Designing a nanobody against a Streptomyces anti-sigma factor antagonist

The surface that this nanobody covered on its target, an anti-sigma factor antagonist from Streptomyces, consisted of a β-strand, the loop residues at either end of it, and a neighbouring helix. The strand offered backbone hydrogen bonds and a mix of charged and aliphatic side chains, while the helix presented a phenylalanine, glutamines and arginines. All structures and outcomes described here were computed, and none was tested experimentally.

Target sequence: MSTYSDLRIDVREEPGRVTVADVSGPLDLHTAPFLHQQLTRTLERNPALILNLAGVSFCDSSGLNTLIRLHRRAQDAGGRLMLAAPPAHLSRMLVRTGLDTVLHRYASVGEAQAQRPAR

Starting nanobody: QVQLVESGGGSVQAGGSLRLSCAASGNLSDFKVVGWFRQAPGKEREGVAALLTADGKTYYADSVKGRFTVSLDNAKNTVYLQMNSLKPEDTALYYCAAGRTVRASSNLPPSDYKYWGQGTQVTVSA

Predicted structure:
């Protein structure tokens, strides 16, 4: 059991492979800055990133804003942010806000890994 | 395979100082966090200090804050634990550990760490 409002990020980096970051816990006003800080550094090393959201227990507007900012940062670095396995509550939020047309979503990490980035 | 090797343990009188070193056989880029843990006889392994390799941010257990300092020497691929004002309660087997999991909190659970050293003994006499 995680501590109170604790966000965890497990980053898997391998040469020649797309980086995968597993995120679990709440993504809110208190934790979103930490996610942004950590994944910005990850994107500096490899601008193609799969963000596994299966463990996200809660997401508010602060969390969504962070995903948008990371999307733009990946894009500006010539890469791509790929959202894998967003839970139902987050998926509904993305659709209702129209962000599903901007953010690249996949049903699983495996499906995201099967995509090839554009040149 | 990643290996972590601790050194610098020993015996010292209360109030003294020791510096522990942890040399990594793999690149520190393979780790997101390096930490120091300790285990006294009959007790659970507990987190002492941790350092995020990306930006150097540090975390400390309350019991050692102000007395212990964790640091990273990238050129030597080595993490240090400077232990000042040592107390008999600091007597323990000290472990270096590394992992890929980072947390928003300052919590130092051993389950976040995948690779462990063999430990170095620190004994502080009254």
């Amino acid at each position: 059991m995680s501590t109170y409002s604790d966000l965890r990020i497990d980053v898997r980096e391998e040469p020649g492979r797309v980086t995968v970051a597993d995120v679990s816990g709440p993504l809110d006003l208190h934790t979103a800055p930490f996610l942004h800080q950590q994944l910005t550094r990850t994107l500096e090393r490899n601008p193609a990133l799969i963000l596994n959201l299966a463990g996200v227990s809660f997401c508010d507007s602060s969390g969504l804003n962070t995903l948008i900012r990371l999307h733009r940062r990946a894009q500006d670095a010539g890469g791509r942010l790929m959202l894998a396995a967003p839970p139902a509550h987050l998926s509904r939020m993305l659709v209702r806000t129209g962000l599903d047309t901007v953010l690249h979503r996949y049903a699983s990490v495996g499906e995201a890994q099967a995509q090839r980035p554009a040149r | 395979q990643v290996q972590l090797v601790e050194s610098g343990g020993g015996s010292v009188q209360a109030g003294g100082s020791l510096r522990l070193s942890c040399a990594a056989s793999g690149n520190l880029s393979d780790f997101k966090v390096v930490g120091w843990f300790r285990q006294a006889p009959g007790k659970e392994r507990e987190g002492v200090a941790a350092l995020l390799t990306a930006d150097g941010k540090t975390y400390y257990a309350d019991s050692v804050k102000g007395r212990f300092t964790v640091s990273l020497d990238n050129a030597k691929n080595t993490v240090y634990l400077q232990m000042n004002s040592l107390k008999p309660e600091d007597t323990a087997l000290y472990y270096c550990a590394a992992g890929r999991t980072v947390r928003a909190s300052s919590n130092l659970p051993p389950s976040d760490y995948k690779y462990w050293g063999q430990g170095t003994q620190v004994t502080v006499s009254a």

Residues are numbered sequentially along each chain, not by an antibody scheme. In the starting design, CDR3 ran alongside the target strand, with binder R100, V102 and A104 making backbone hydrogen bonds to target V11, I9 and L7, respectively. In CDR1, K32 formed a salt bridge with target E13, and in CDR2, D55 hydrogen-bonded to target Q37. Each trial was built on and compared with the baseline, the best design up to that point.

Trial 1, D55→Y/T101→F/R103→N, was predicted to be strongly deleterious. Besides the bond from binder D55 to target Q37, the baseline had T101 resting against target R8 and R103 paired with target D6. The variant could not be placed reliably on the target. Asparagine cannot form that salt bridge, and the aromatic rings may have fitted poorly, but their effects could not be separated.

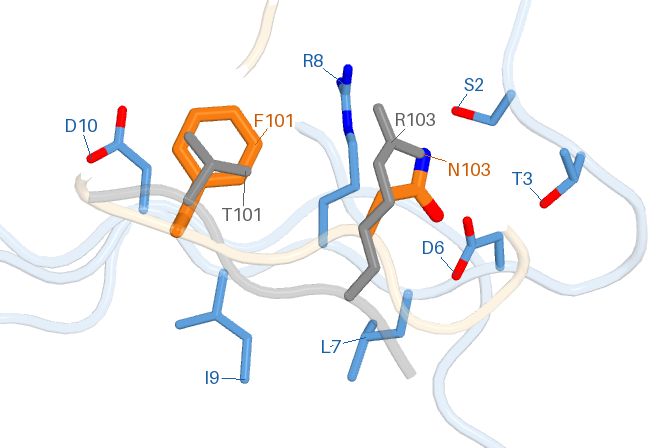
Binder R103→N and T101→F are overlaid on the baseline pose, with old side chains in gray, new ones in orange, and target residues including D6, R8 and D10 in blue. Throughout, dashed lines are the polar contacts of just the one model drawn; the text goes by what most predictions agree on, which may be fewer bonds.

In trial 2, R100→Q/A104→N, predicted affinity decreased sharply. Binder R100 had formed a salt bridge with target D10, while A104 had bonded through its backbone to target D6 and L7 and lain against target F34. No dependable complex emerged. Because an alanine held so close probably has little spare room, crowding by asparagine was one plausible cause.

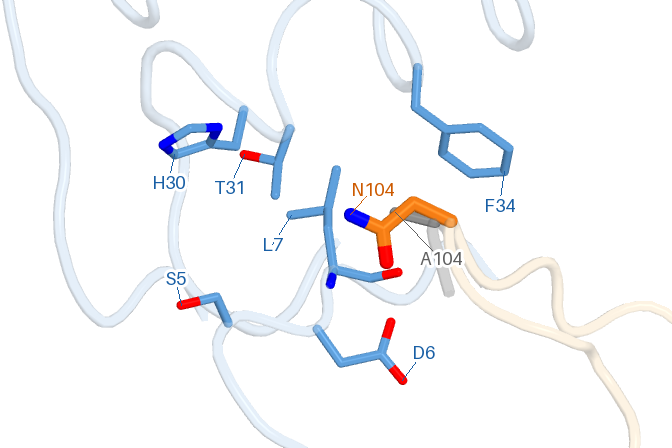
Binder A104→N is superimposed on the baseline pose near target D6, L7 and F34.

Trial 3 introduced K32→F/A54→F/N107→S and was expected to give a weaker binder. Binder K32 had contacted target V11 and E13, whereas A54 only grazed target R41 and R45, and N107 only grazed target D6. The new binding geometry was uncertain, so either the loss of the lysine's salt bridge or the added aromatic bulk could have contributed.

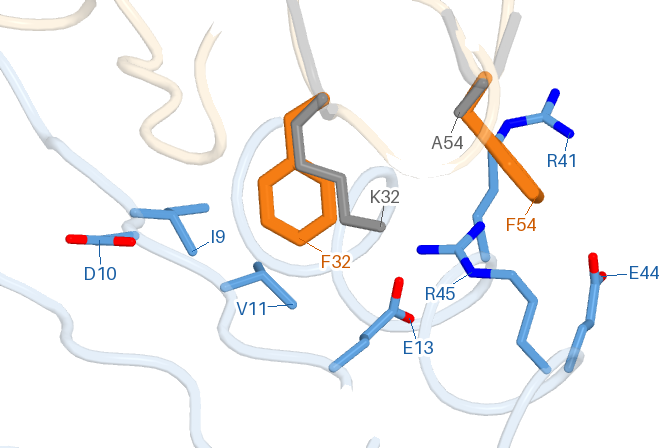
Binder K32→F and A54→F are overlaid on the baseline pose beside target V11, E13, R41 and R45.

Trial 4, V102→W/A104→V, brought a large decrease in predicted affinity. Binder V102 had nestled among target I9, F34 and Q38, where strand and helix meet, and A104 had also touched target F34. The variant had no well-defined pose. Both replacements were hydrophobic but larger, suggesting that this patch demanded the right size as well as the right chemistry.

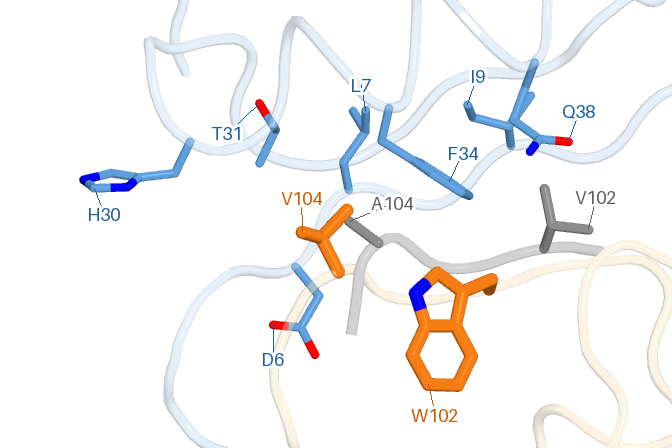
Binder V102→W and A104→V are shown with target L7, I9, F34 and Q38.

The mutations of trial 5, D55→W/A104→P, were predicted to be highly deleterious. No trustworthy contacts could be assigned, but chemistry offered possible reasons. Proline lacks an amide hydrogen and restricts the backbone, which could disrupt the pairing of binder A104 with target L7. Tryptophan also put a large ring where a short polar group had bonded to target Q37.

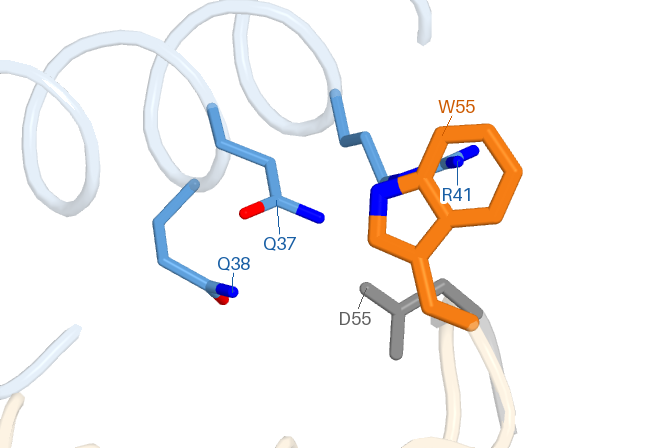
Binder D55→W is laid onto the baseline pose next to target Q37, Q38 and R41.

With K32→P/D55→N/R100→N in trial 6, predicted affinity increased greatly. Binder P32 still touched target V11, N55 still bonded to target Q37, and N100 retained the backbone bond to target V11. The salt bridges to target E13 and D10 disappeared, as did the close approach of binder K32 to the similarly charged target R45. The nanobody also shifted, bringing its A54 against target Q38 and giving its T101 a hydrogen bond to target D10. Removing long, positive side chains may have relieved repulsion and allowed a better fit, although no single mutation could be credited. All three were carried into the new baseline.

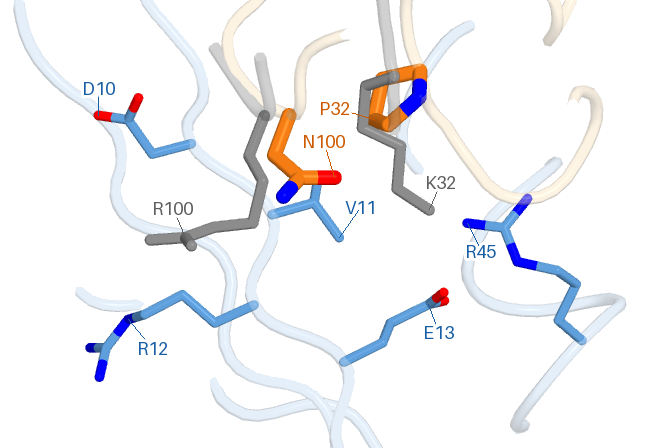
Binder R100→N and K32→P appear beside target D10, V11, E13 and R45.

Trial 7, D30→N/Y59→F/V102→R, was expected to yield a much weaker binder. Binder D30 had only brushed target E13 and R45, and Y59 had only brushed target F34. Although the variant's position was unresolved, V102→R was the likeliest cause, since it put a long, charged side chain at the hydrophobic patch formed by target I9 and F34.

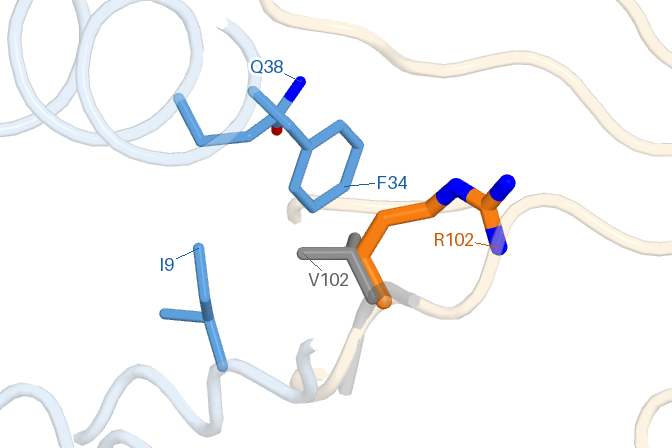
Binder V102→R is overlaid on the baseline pose among target I9, F34 and Q38.

Trial 8 tested R103→H/S105→P, and predicted affinity decreased steeply. Binder R103 had lain against target R8 despite their like charges, and S105 had hydrogen-bonded to target D6 through both backbone and side chain. No reliable arrangement was found for the variant. Proline has neither serine's hydroxyl nor its amide hydrogen, so it probably could not hold the aspartate in the same way.

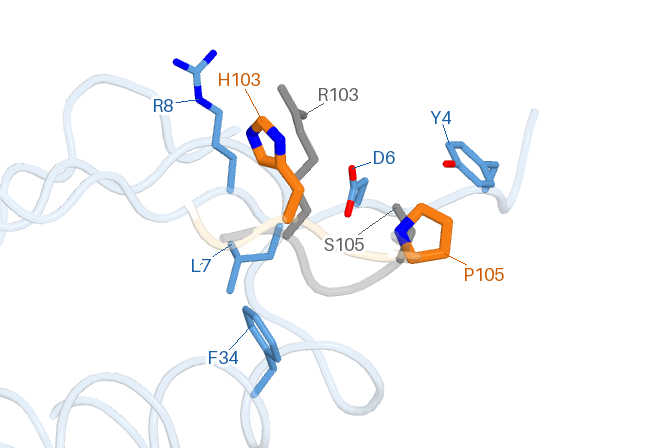
Binder R103→H and S105→P are superimposed on the baseline pose near target D6 and R8.

In trial 9, D30→E/P32→G/T101→Y was predicted to be strongly deleterious. Binder P32 had rested on target V11, and T101 had touched target R8 and D10, hydrogen-bonding to the latter. Glycine may have loosened CDR1, and tyrosine carries its hydroxyl much farther out than threonine does. Without a dependable pose, both explanations remained tentative.

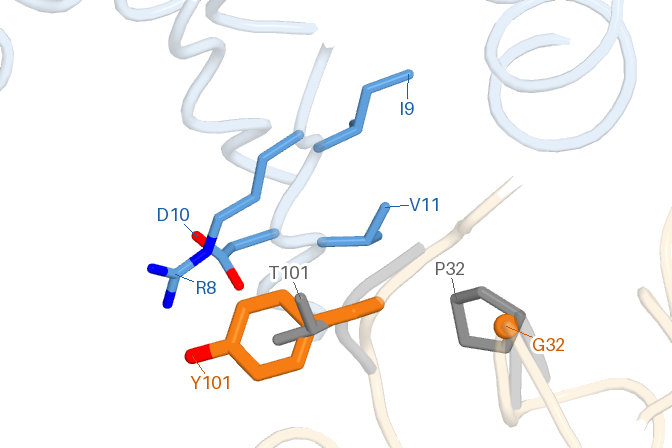
Binder T101→Y and P32→G are laid onto the baseline pose along target R8, D10 and V11.

Trial 10, Y59→E/V102→G, was expected to produce a far weaker binder. Binder G102 kept its backbone bond to target I9 but lost the valine's packing against target I9, F34 and Q38, and E59 made no persistent contact. A salt bridge appeared between binder D30 and target R45 without rescuing the design. Backbone pairing at position 102 therefore seemed insufficient without a side chain to fill the adjoining space.

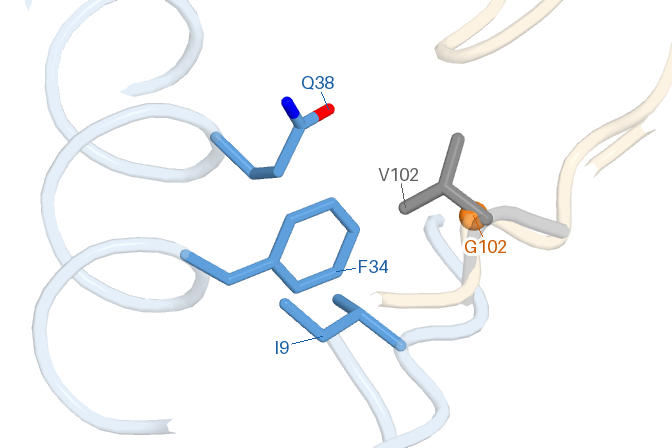
Binder V102→G is shown with target I9, F34 and Q38.

For A54→V/Y59→R in trial 11, the decrease in predicted affinity was large. Binder A54 had touched target Q38 and R41; V54 instead touched target Q37 and R41 and made a backbone hydrogen bond with the latter. Binder R59, like the tyrosine, scarcely reached target F34. Farther away, binder V102 lost its packing against target I9. Extra bulk in CDR2 may have altered how CDR3 sat, but these modest changes did not fully explain the loss.

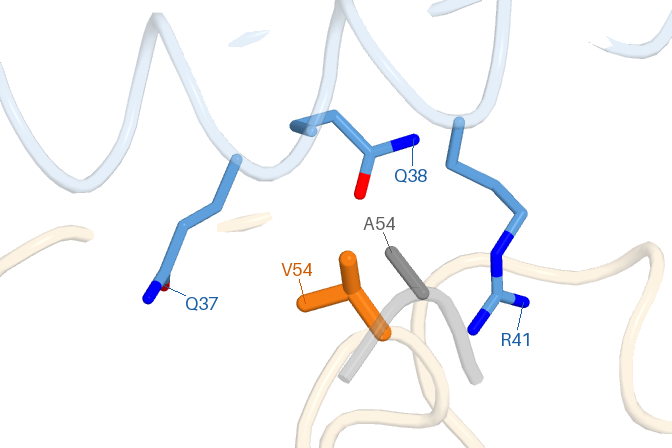
Binder A54→V appears against target Q37, Q38 and R41.

Trial 12 combined S29→N/A54→L/Y59→V and was predicted to be highly deleterious. Binder S29 and Y59 had been at the fringe of the interface, whereas A54 lay directly against target Q38 and R41. Leucine may have been too large for that spot on the helix, though the variant's placement was too uncertain to confirm it.

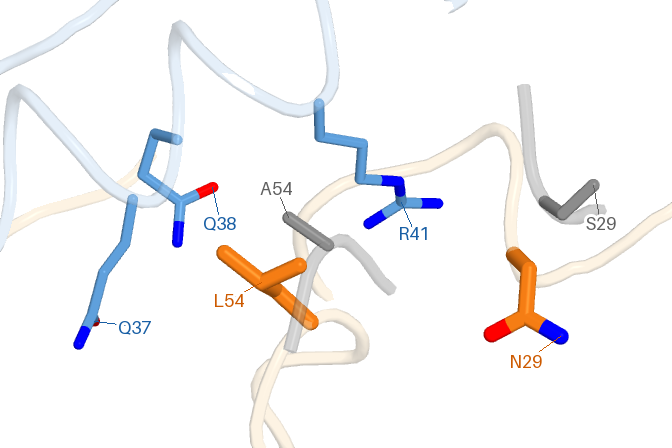
Binder A54→L and S29→N are shown with target Q37, Q38 and R41.

Trial 13, D30→T/L52→G/N100→H, was predicted to be neutral. Binder T30 remained peripheral, and G52 gave up the leucine's contact with target F34. Binder H100 kept the backbone pairing with target V11 and added another hydrogen bond to that residue's backbone. Elsewhere, binder A54 gained a backbone bond with target R41, while T101 and V102 lost packing against target D10 and I9, respectively. Gains and losses may have cancelled, and the baseline was retained.

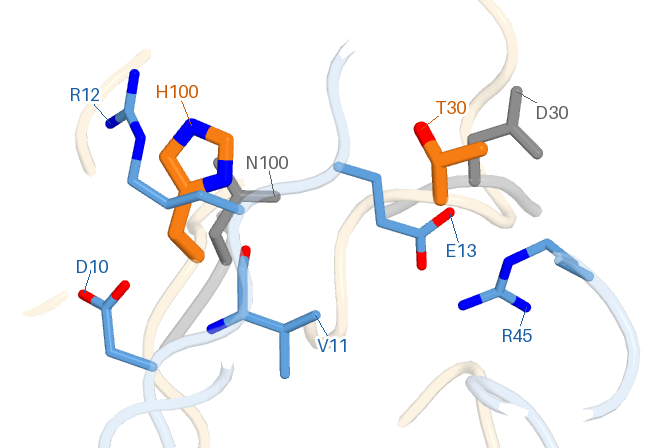
Binder N100→H and D30→T appear near target V11, E13 and R45.

In trial 14, A54→T/V102→A, predicted affinity decreased greatly. Binder T54 preserved the contacts with target Q38 and R41 and added a hydrogen bond to the glutamine. Binder A102 kept its backbone bond and still touched target F34 and Q38, but no longer packed against target I9. Alanine probably underfilled the site. However, the same contact had vanished in the neutral trial 13, so the larger residue at binder position 54 may also have mattered.

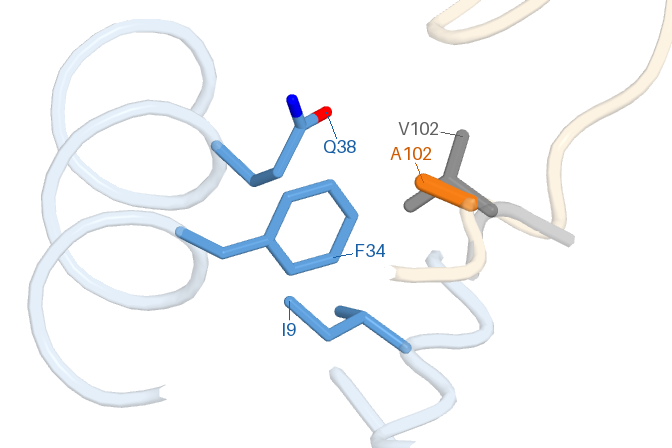
Binder V102→A is shown among target I9, F34 and Q38.

Trial 15, N55→D/S106→N, was predicted to be beneficial. The restored aspartate at binder position 55 hydrogen-bonded to target Q38, where the asparagine had bonded to target Q37. Binder A54 lost its packing against target R41, and neither serine nor asparagine at binder position 106 made a lasting target contact. A negative charge may have suited this arginine-bearing helix, but an indirect effect of N106 on CDR3 could not be excluded. Both mutations entered the baseline.

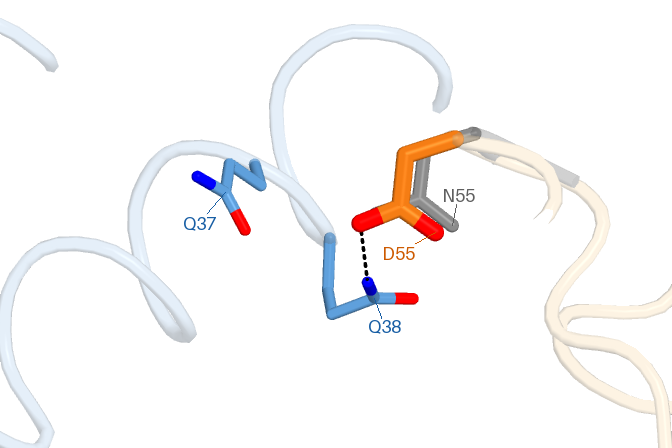
Binder N55→D appears beside target Q37 and Q38.

Trial 16 made L52→F/A104→N and was expected to give a much weaker binder. Binder L52 had leaned on target F34 and Q38, and A104 had touched the same phenylalanine while pairing with target L7. The variant could not be positioned with confidence. A104→N had now accompanied a large loss with two different partners, strengthening the inference that space there was limited.

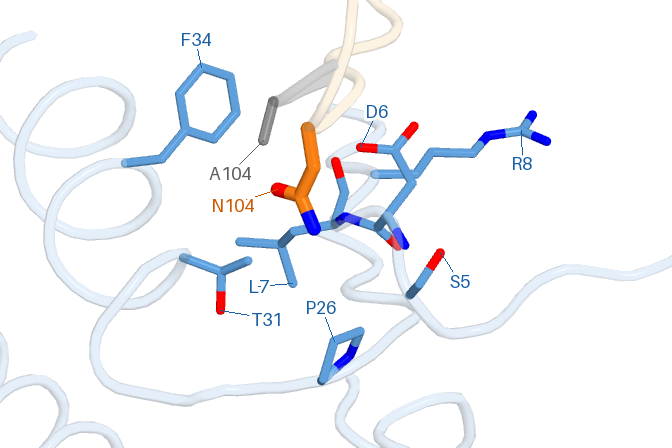
Binder A104→N is overlaid on the baseline pose near target D6, L7, T31 and F34.

With A54→E/T101→H in trial 17, predicted affinity decreased sharply. Binder A54 had sat close to target Q38 and R41, and T101 had spanned target R8 and D10. The new contacts were indeterminate. Any attraction between glutamate and target R41 may have been outweighed by its size, or histidine may have failed to reproduce the threonine's hydrogen bond.

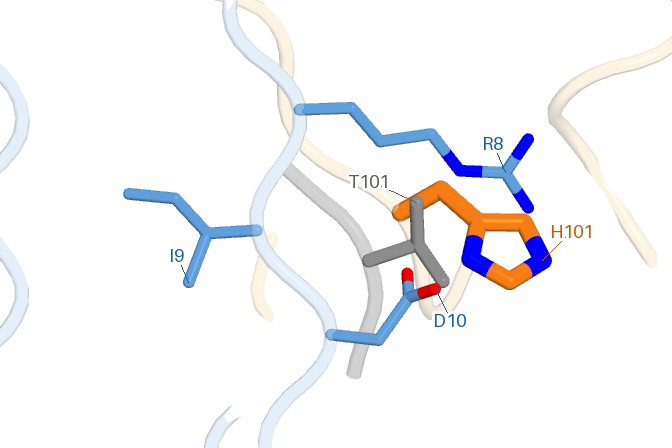
Binder T101→H is shown alongside target R8, I9 and D10.

Trial 18, T101→N/A104→I, was predicted to be strongly deleterious. No reliable complex was obtained. Asparagine is polar but lacks the branched shape with which threonine had fitted against target R8 and D10, and isoleucine probably overfilled the space that alanine had occupied beside target F34.

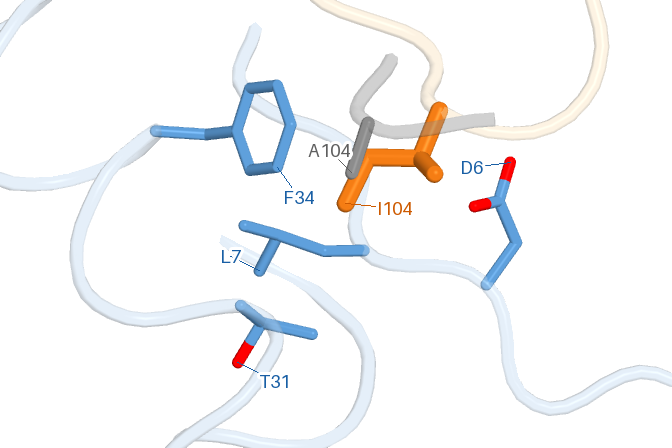
Binder A104→I appears with target D6, L7, T31 and F34.

The best design overall was that of trial 15, which was expected to be a much stronger binder than the starting nanobody and had a confidently modelled interface. Because position 55 had returned to aspartate, its net mutations were K32→P/R100→N/S106→N.

Final nanobody: QVQLVESGGGSVQAGGSLRLSCAASGNLSDFPVVGWFRQAPGKEREGVAALLTADGKTYYADSVKGRFTVSLDNAKNTVYLQMNSLKPEDTALYYCAAGNTVRASNNLPPSDYKYWGQGTQVTVSA

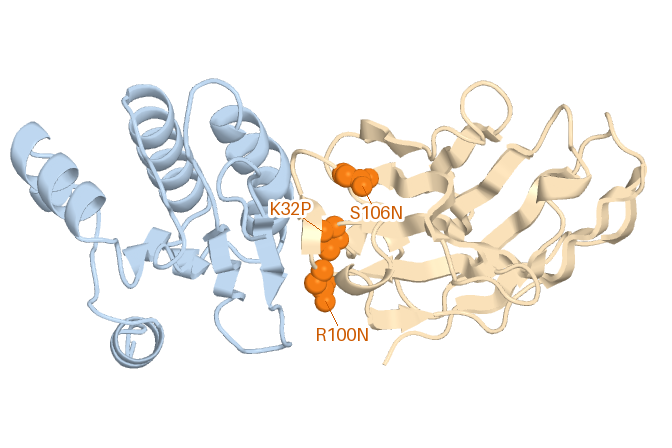
The whole final complex is shown with the target in pale blue, the binder in pale orange, and the side chains of K32→P/R100→N/S106→N as orange spheres.

The predictions favored a binder whose CDR3 paired its backbone with target V11, I9 and L7 through positions 100, 102 and 104. Along that stretch, the preferred side chains were compact: threonine at 101 to bond with target D10, valine at 102 to fit among target I9, F34 and Q38, and alanine at 104 against target F34. Binder R103 and S105 secured target D6. Position 100 did not need a salt bridge, and accommodated asparagine or histidine. Around this core, the favored design placed P32 on target V11, a small A54 and a hydrogen-bonding D55 at target Q38, and an acidic D30 by target R45. Binder L52 added packing against the helix, although it and D30 appeared replaceable.

Since every trial changed several residues, these preferences remained inferences. The patterns that the predictions disfavored were enlarging binder A54 or A104, replacing T101 with an aromatic residue or asparagine, making V102 larger, smaller or charged, and putting proline at 104 or 105, where the binder's backbone hydrogen-bonded to the target.